An antibody Fv modelled against a CsbD-like protein

The starting design was an antibody Fv set against the helices and a connecting loop of a CsbD-like protein from Gammaproteobacteria. All structures and effects on binding described here were computed, and none was measured.

Target: MGYKYYEGNWGEMRARAKLQWDKVSYDELEQTKGNFDELADIIQERYGLDRDDAMAQVEDFFSRY

Starting design: VH: QVQLVQSGAEVKKPGSSVKVSCKASGGSISDSDISWVRQAPGQGLEWMGWIIILFGYTNYAQKFQGRVIITADESSNTAYMELNSLKSEDTAVYYCAKREVGTSPPDTGDTHNALAIWGQGTMVTVSS VL: DIVLTQTPLSLPVSLGDQASISCRSSQSSEESGLNDNLHWYLQKPGQSPKLLIYKVSNRASGVPDRFSGSGSGTDFTLKISRVEAEDLGVYFCSQLSPQLPITFGAGTKLELK

Modelled complex:
């Protein structure tokens, strides 16, 4: 499990993340608490991506918002 | 199964304020975001902002920033939109709307980000 | 803000005609095959907008199969294979991207010729 977390307001980011990844539920987003690796795990599973692609999406998203 | 019922029509003078309510039934608004969308007569739809009710966070469209206040009261399952410093061009029907999102993992094929659930609308007329 | 440009703004038809409505986005809503956050609504006179198509091509519950949506990138289309009287009204496309705000096209009025 990774140690890197989104450092901003996860409550607001959870709503934006739902717009970005609609196959990830609000409950799943809440449970990650903004953890990069946990979010990437869920995205990898739901979208059939390899790990590097899933993590790149998470890093890009969190850097933009 | 969630339904949104809005407060009744209002007639206002320029410079005044209006506060429209949006009460949910058939489900809680606590895990939801509520958007407010308006439509001037014969015109298109214009998103005003939303509230993420669980955390009380709001985002407002730039056009309304400083004039709109969106709030919620979880105990009454009701969201509110207040628009201040009314002008004649604020004459419009004001809608509340929410997304139909799943709360349980995994989110199945019926979940989407579209505004699927709409209130009946509240006509606000601003005239001198 | 993402601008959605609908064409035509008015579409006169006869009942039974095929109708086609275009929505063009000023920015791609797609990134590496993620979600297409483009949706279509029908608003009949005196009513609230009603969701018709979500995520480009998925029909909402109760929407007849004569409605279909398609597109990718910046260009999206709503088609009605055989217009019925109940289909008359104003059609809006909408997008919900994470950058906010949510935006709508100006609408296309489907009306009898």
């Amino acid at each position: 499990m990774g140690y890197k977390y989104y450092e901003g307001n996860w409550g607001e980011m959870r709503a934006r993340a739902k717009l970005q990844w609609d196959k990830v539920s609000y409950d799943e987003l809440e449970q990650t608490k903004g953890n990069f690796d946990e979010l990437a795990d869920i995205i990898q599973e739901r979208y059939g991506l390899d790990r590097d692609d899933a993590m790149a999406q998470v890093e890009d998203f969190f850097s933009r918002y | 199964q969630v339904q949104l019922v809005q407060s009744g029509a209002e007639v206002k003078k320029p410079g005044s304020s209006v506060k429209v309510s949006c009460k949910a039934s058939g489900g809680s608004i606590s895990d939801s975001d509520i958007s407010w969308v308006r439509q001037a007569p014969g015109q298109g739809l214009e998103w005003m902002g939303w509230i993420i009710i669980l955390f009380g966070y709001t985002n407002y469209a730039q056009k309304f920033q400083g004039r709109v206040i969106i709030t919620a009261d979880e105990s009454s399952n009701t969201a509110y939109m207040e628009l201040n410093s009314l002008k004649s061009e604020d004459t419009a029907v004001y809608y509340c709307a929410k997304r139909e999102v799943g709360t349980s993992p995994p989110d199945t094929g019926d979940t989407h980000n579209a505004l699927a659930i709409w209130g009946q609308g509240t006509m606000v007329t601003v005239s001198s | 803000d993402i601008v959605l440009t609908q064409t035509p703004l008015s579409l006169p038809v006869s009942l039974g005609d095929q109708a086609s409505i275009s929505c063009r986005s000023s920015q791609s809503s797609e990134e590496s095959g993620l979600n297409d956050n483009l949706h279509w609504y029908l608003q009949k006179p005196g009513q609230s907008p009603k969701l018709l198509i979500y995520k480009v091509s998925n029909r909402a519950s109760g929407v007849p199969d004569r409605f279909s949506g398609s597109g990718s990138g910046t260009d999206f289309t709503l088609k009605i294979s055989r217009v019925e009287a109940e289909d008359l009204g104003v059609y809006f496309c909408s997008q919900l991207s994470p950058q906010l705000p949510i935006t709508f096209g100006a609408g296309t009025k489907l009306e009898l010729k």

Numbering is sequential along each chain, and binder residues are marked heavy or light. Heavy Trp50, heavy Asn113 and light Leu96, Pro98 and Leu100 gathered around target Leu19. Heavy Asp33 and Arg99 hydrogen-bonded to target Tyr26, while heavy Asp107 and light Lys55 formed salt bridges with target Lys18 and Asp22, respectively. This design was the first lead, and each mutant was built from and compared with the current lead.

Heavy Gly102 to Arg, with light Leu34 to Gly, was expected to hurt binding badly. The glycine had grazed target Ser25, and the leucine had no steady contact. The mutant could not be placed reliably. Arginine may have crowded the target loop, but the replacements were not tested separately.

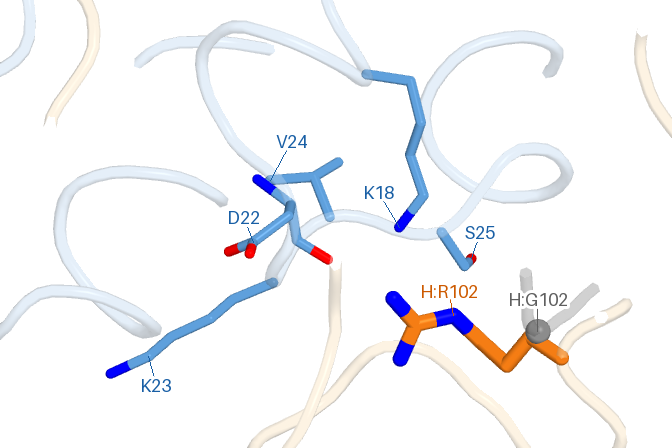
Heavy Gly102 to Arg overlaid on the earlier pose near target Lys18 and Asp22 to Ser25, with the old side chain gray, the new one orange and target residues blue. Dashes in these pictures mark polar contacts in a single prediction; only those that persist from model to model count as bonds in the text.

Four heavy replacements, Ser30 to Arg, Ile52 to Val, Pro106 to Ser and Thr108 to Gly, gave a predicted stronger binder and became the current lead. Heavy Arg30 formed a salt bridge with target Asp27, which serine had not reached. The smaller valine lay against target Tyr26, whereas isoleucine had met Ala15. Heavy position 106 lost its contact with target Arg46, and 108 stayed unengaged. Heavy Asp31 also engaged target Tyr26, suggesting a better fit there, though no single replacement could be credited.

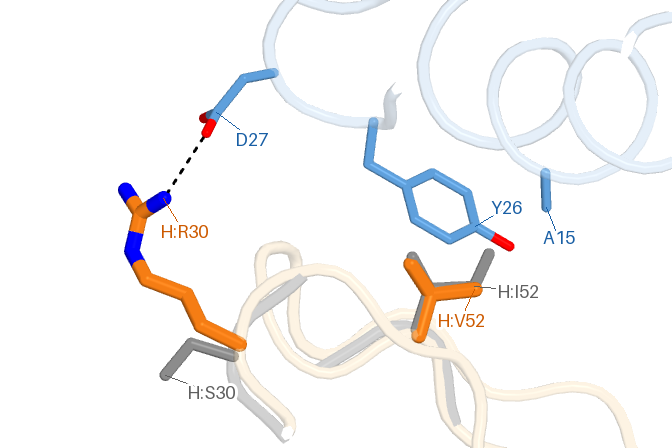
Heavy Ile52 to Val and Ser30 to Arg near target Ala15, Tyr26 and Asp27, with the old binder overlaid on the new pose.

Heavy Phe55 to Trp and Gly109 to Asn were expected to help, and both were carried forward. Phenylalanine had touched target Arg14, Tyr26 and Glu30; tryptophan covered Arg14, Ala15, Tyr26 and Leu29. The larger ring plausibly buried more nonpolar surface. Heavy position 109 had no steady contact either way, although an indirect contribution remained possible.

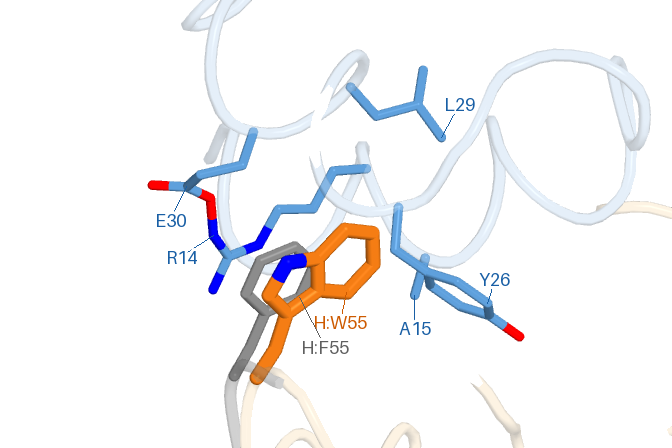
Heavy Phe55 to Trp beside target Arg14, Ala15, Tyr26, Leu29 and Glu30.

A mutant combining heavy Asp110 to Glu with light Glu31 to Asp, Gly33 to Asn and Pro98 to His was far less likely to bind, by the model. Light Pro98 had nestled among target Arg16, Leu19, Gln20, Phe61 and Tyr65, its backbone hydrogen-bonded to Arg16. Histidine kept only Gln20. Light position 31 lost a backbone hydrogen bond to target Arg64, heavy 110 lost a slight touch on Lys23, and light 33 stayed unengaged. Losing the compact proline ring seemed the likeliest cause.

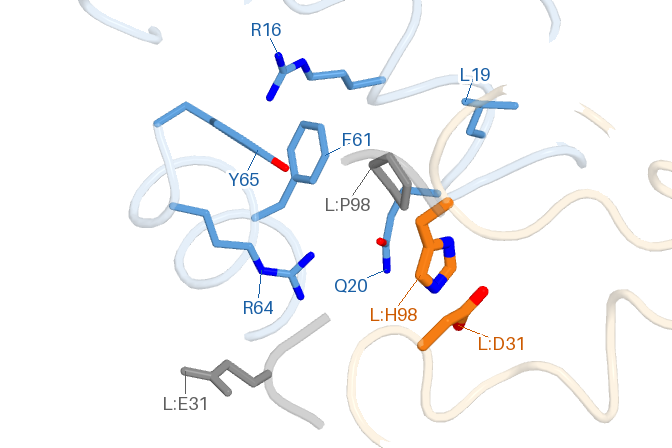
Light Pro98 to His and Glu31 to Asp with target Arg16, Leu19, Gln20, Phe61, Arg64 and Tyr65.

With heavy Trp50 to Ala and light Ser97 to Thr, the Fv was expected to be a much weaker binder. Tryptophan had rested on target Leu19, which the serine only brushed. No dependable pose emerged, perhaps because alanine left a cavity beside that leucine.

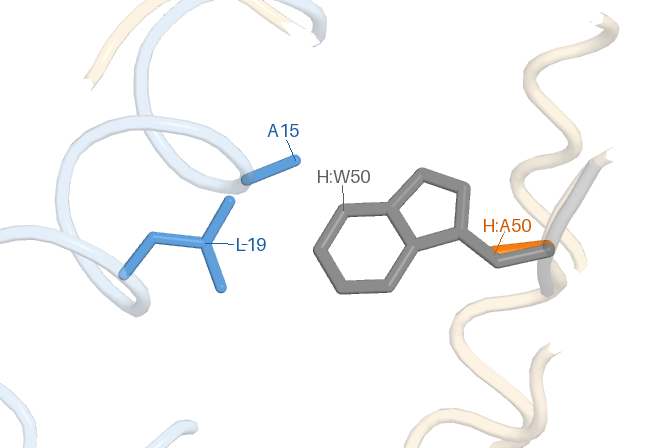
Heavy Trp50 to Ala overlaid on the earlier pose near target Ala15 and Leu19.

Light Leu100 to Val alone was predicted to hurt greatly. Leucine had packed against target Leu19, while valine made no steady contact, and heavy Arg99 also lost its hold there. The shorter side chain, branched close to the backbone, apparently could not fill the same space.

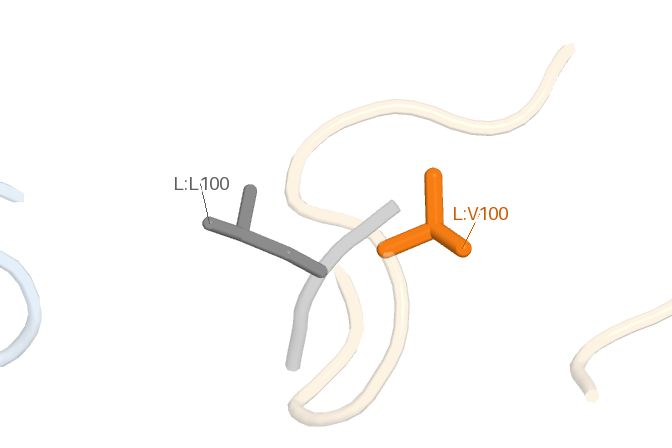
Light Leu100 to Val, with the old binder overlaid on the new pose and no target residue near enough to draw.

Heavy Arg30 to Tyr, Asp31 to Ser and Ser32 to Asp, together with light Pro98 to Asp, made binding far less likely in the model. The old heavy residues had supplied the salt bridge to target Asp27 and contacts with Tyr26, while the proline had covered the patch around Leu19. The mutant had no trustworthy pose. Aspartate would suit that largely nonpolar patch poorly, but any of the replacements could have contributed.

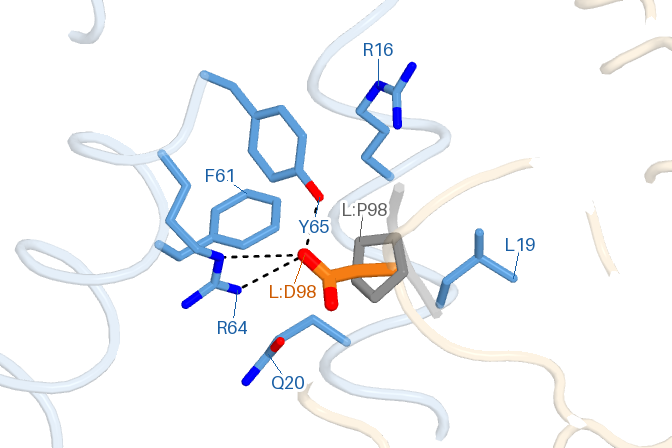
Light Pro98 to Asp with target Arg16, Leu19, Gln20, Phe61, Arg64 and Tyr65.

Heavy Asp31 to Tyr left predicted binding about the same and was not kept. Both residues lay against target Tyr26. Tyrosine removed a negative charge near target Asp27, but heavy Arg30 lost its salt bridge there, so the effects may have cancelled.

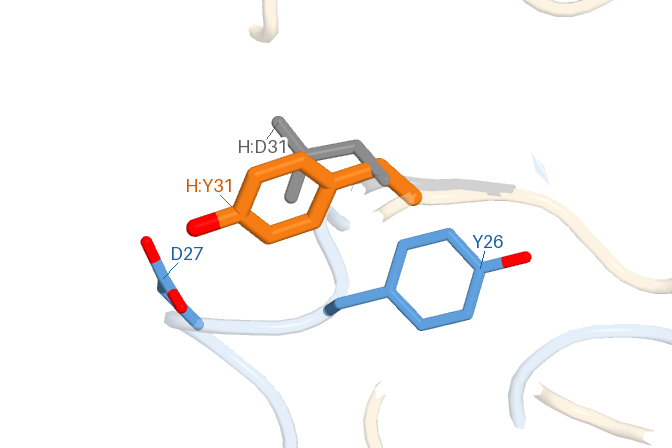
Heavy Asp31 to Tyr beside target Tyr26 and Asp27.

Heavy Tyr57 to Arg was expected to make a far weaker binder. Tyrosine had hydrogen-bonded to target Glu12 and packed against Glu12 and Ala15. Arginine could in principle pair with glutamate, yet no reliable pose was found, suggesting that the flat ring mattered more than an opposite charge.

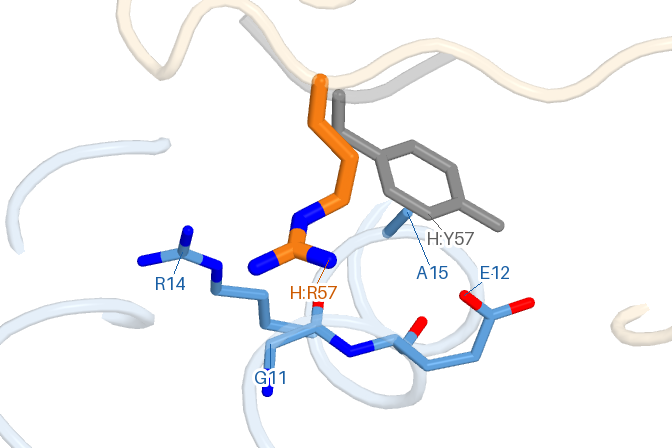
Heavy Tyr57 to Arg overlaid on the earlier pose near target Gly11, Glu12, Arg14 and Ala15.

Light Ser32 to Asp and Leu100 to Ile were expected to hurt severely. Serine had skimmed target Arg64 and Tyr65, and aspartate gained a backbone hydrogen bond to Arg64. However, the pose shifted and isoleucine lost target Leu19. Isoleucine branches where valine does, so both results pointed to a need for leucine's shape.

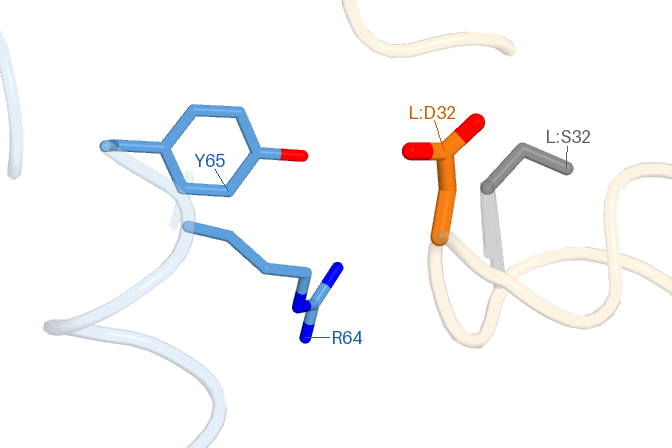
Light Ser32 to Asp beside target Arg64 and Tyr65.

Heavy Asn113 to Pro produced a predicted stronger binder, which became the current lead. It exchanged a hydrogen bond to the backbone of target Leu19 for packing against Asp22. Heavy Arg99 gained a hydrogen bond to the backbone of target Lys18, and heavy Val101 settled against Lys18 and Tyr26. Proline restricts the backbone and may have held the third heavy loop in a better-fitting shape.

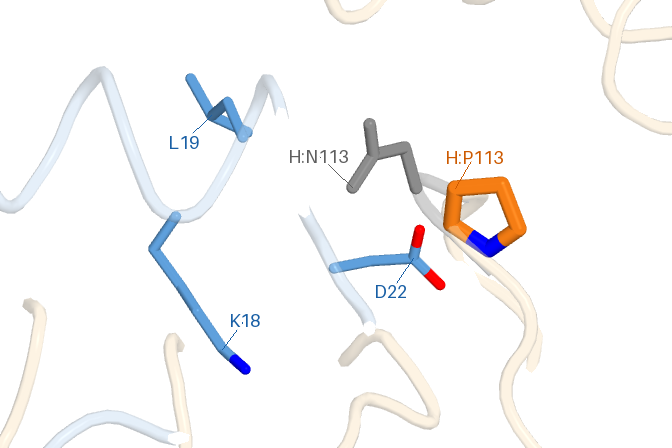
Heavy Asn113 to Pro near target Lys18, Leu19 and Asp22.

By the model, heavy Ser32 to Gly made the Fv less likely to bind. Both residues only grazed target Tyr26, so the contacts did not explain the loss.

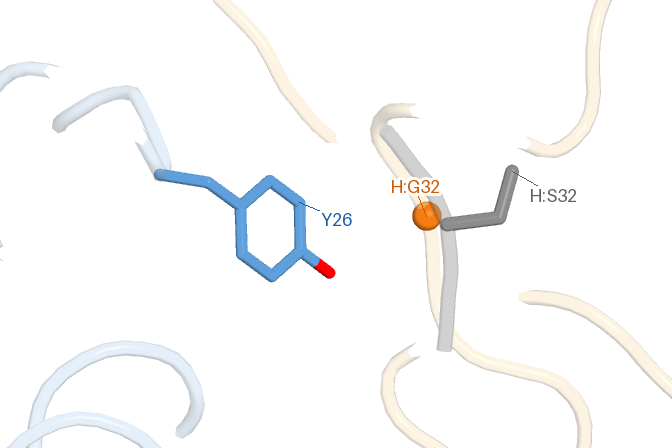
Heavy Ser32 to Gly near target Tyr26.

Heavy Leu54 to Asp with Gly102 to Ala was expected to hurt. Leucine had lightly touched target Tyr26, Asp27 and Glu30, and aspartate brought a like charge close to both acids. Heavy Arg30 also lost its salt bridge. Alanine kept glycine's backbone hydrogen bonds to target Lys18 and Asp22 and added contact with Lys23, making charge repulsion the more plausible cause.

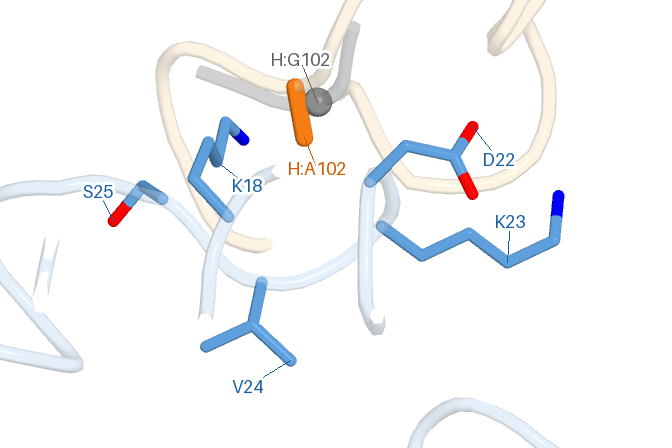
Heavy Gly102 to Ala with target Lys18, Asp22, Lys23, Val24 and Ser25.

A weaker binder was predicted for heavy Arg30 to Asn with light Glu30 to Trp. The salt bridge to target Asp27 and the light residue's backbone hydrogen bond to target Arg64 both disappeared, and neither new residue made steady contact. The pose shifted, and fresh bonds from heavy Thr111 to target Lys18 and Asp22 apparently did not compensate.

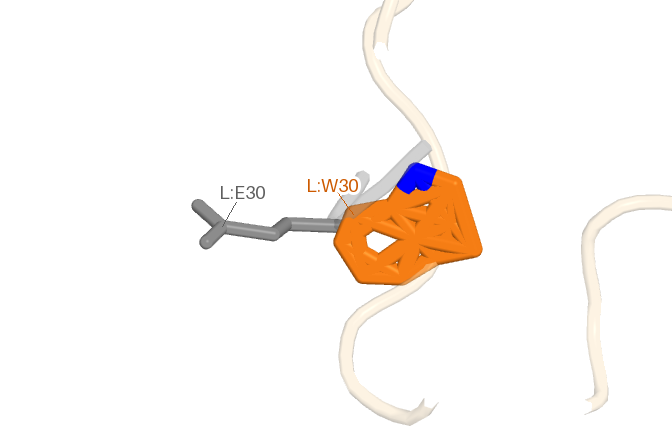
Light Glu30 to Trp, with the old binder overlaid on the new pose and no target residue near enough to draw.

Heavy Leu54 to Val was expected to make little difference, and leucine stayed. Valine packed on target Tyr26 in place of leucine's glancing contacts with Tyr26, Asp27 and Glu30. Either nonpolar side chain seemed acceptable at this acidic edge.

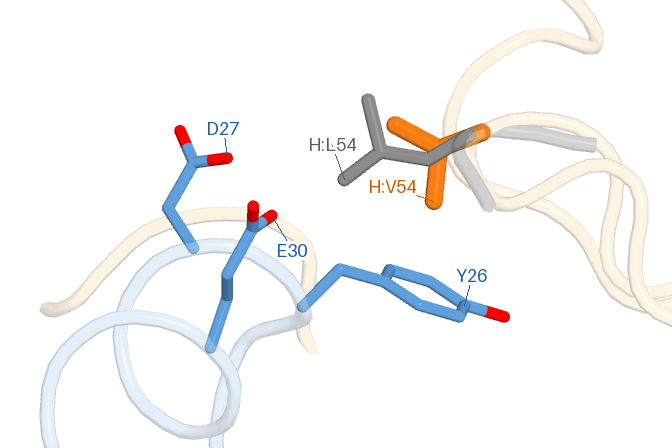
Heavy Leu54 to Val near target Tyr26, Asp27 and Glu30.

Heavy Gly108 to Thr and His112 to Ile were expected to help, and both were kept. Restoring threonine removed a backbone hydrogen bond to target Lys23, and isoleucine, like histidine, only brushed target Asp22. Elsewhere, heavy Trp55 gained contact with target Glu30 and heavy Pro105 with Glu28. The replaced residues' own contacts did not explain the gain, which may have come through loop shape.

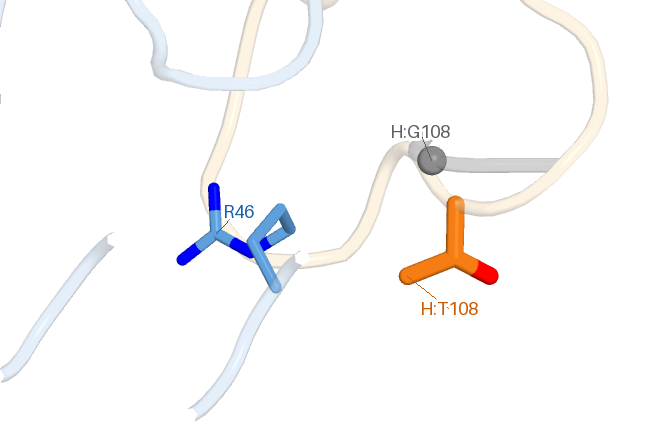
Heavy Gly108 to Thr near target Arg46.

That mutant was the best design overall, predicted to be a much stronger binder than the start, with a confidently modelled interface. It carried heavy Arg30, Val52, Trp55, Ser106, Asn109, Ile112 and Pro113, with the light chain unchanged.

Final design: VH: QVQLVQSGAEVKKPGSSVKVSCKASGGSIRDSDISWVRQAPGQGLEWMGWIVILWGYTNYAQKFQGRVIITADESSNTAYMELNSLKSEDTAVYYCAKREVGTSPSDTNDTIPALAIWGQGTMVTVSS VL: DIVLTQTPLSLPVSLGDQASISCRSSQSSEESGLNDNLHWYLQKPGQSPKLLIYKVSNRASGVPDRFSGSGSGTDFTLKISRVEAEDLGVYFCSQLSPQLPITFGAGTKLELK

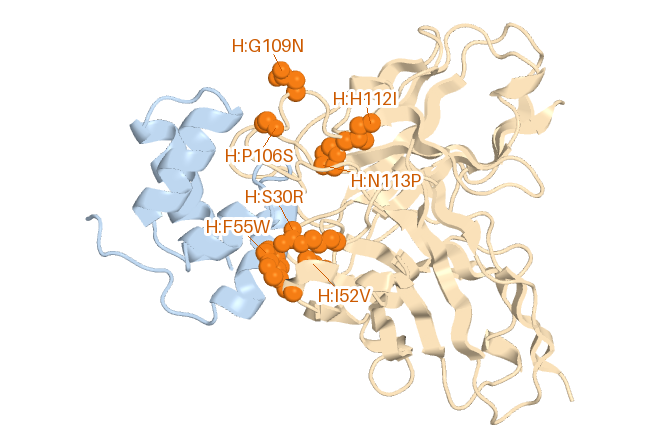
The final complex, with the target pale blue, the binder pale orange and side chains that differ from the start as orange spheres.

The predictions favored close nonpolar packing around target Leu19, supplied by heavy Trp50, light Pro98 and particularly light Leu100. They favored aromatic rings at heavy 55, across target Arg14, Ala15, Tyr26 and Leu29, and at heavy 57, against Glu12 and Ala15. Around target Tyr26, the preferred arrangement had valine at heavy 52, leucine or valine at 54 and serine at 32, with heavy Arg30 facing target Asp27. Along target Lys18 and Asp22, it had backbone hydrogen bonds from a small residue at heavy 102, and proline at heavy 113. The changes to avoid, by the model, were valine or isoleucine at light 100, arginine at heavy 57 and glycine at heavy 32. On the less certain evidence of combined replacements, the predictions also disfavored shrinking heavy Trp50, replacing light Pro98, adding bulk at heavy 102 and placing an acid at heavy 54 beside target Asp27 and Glu30.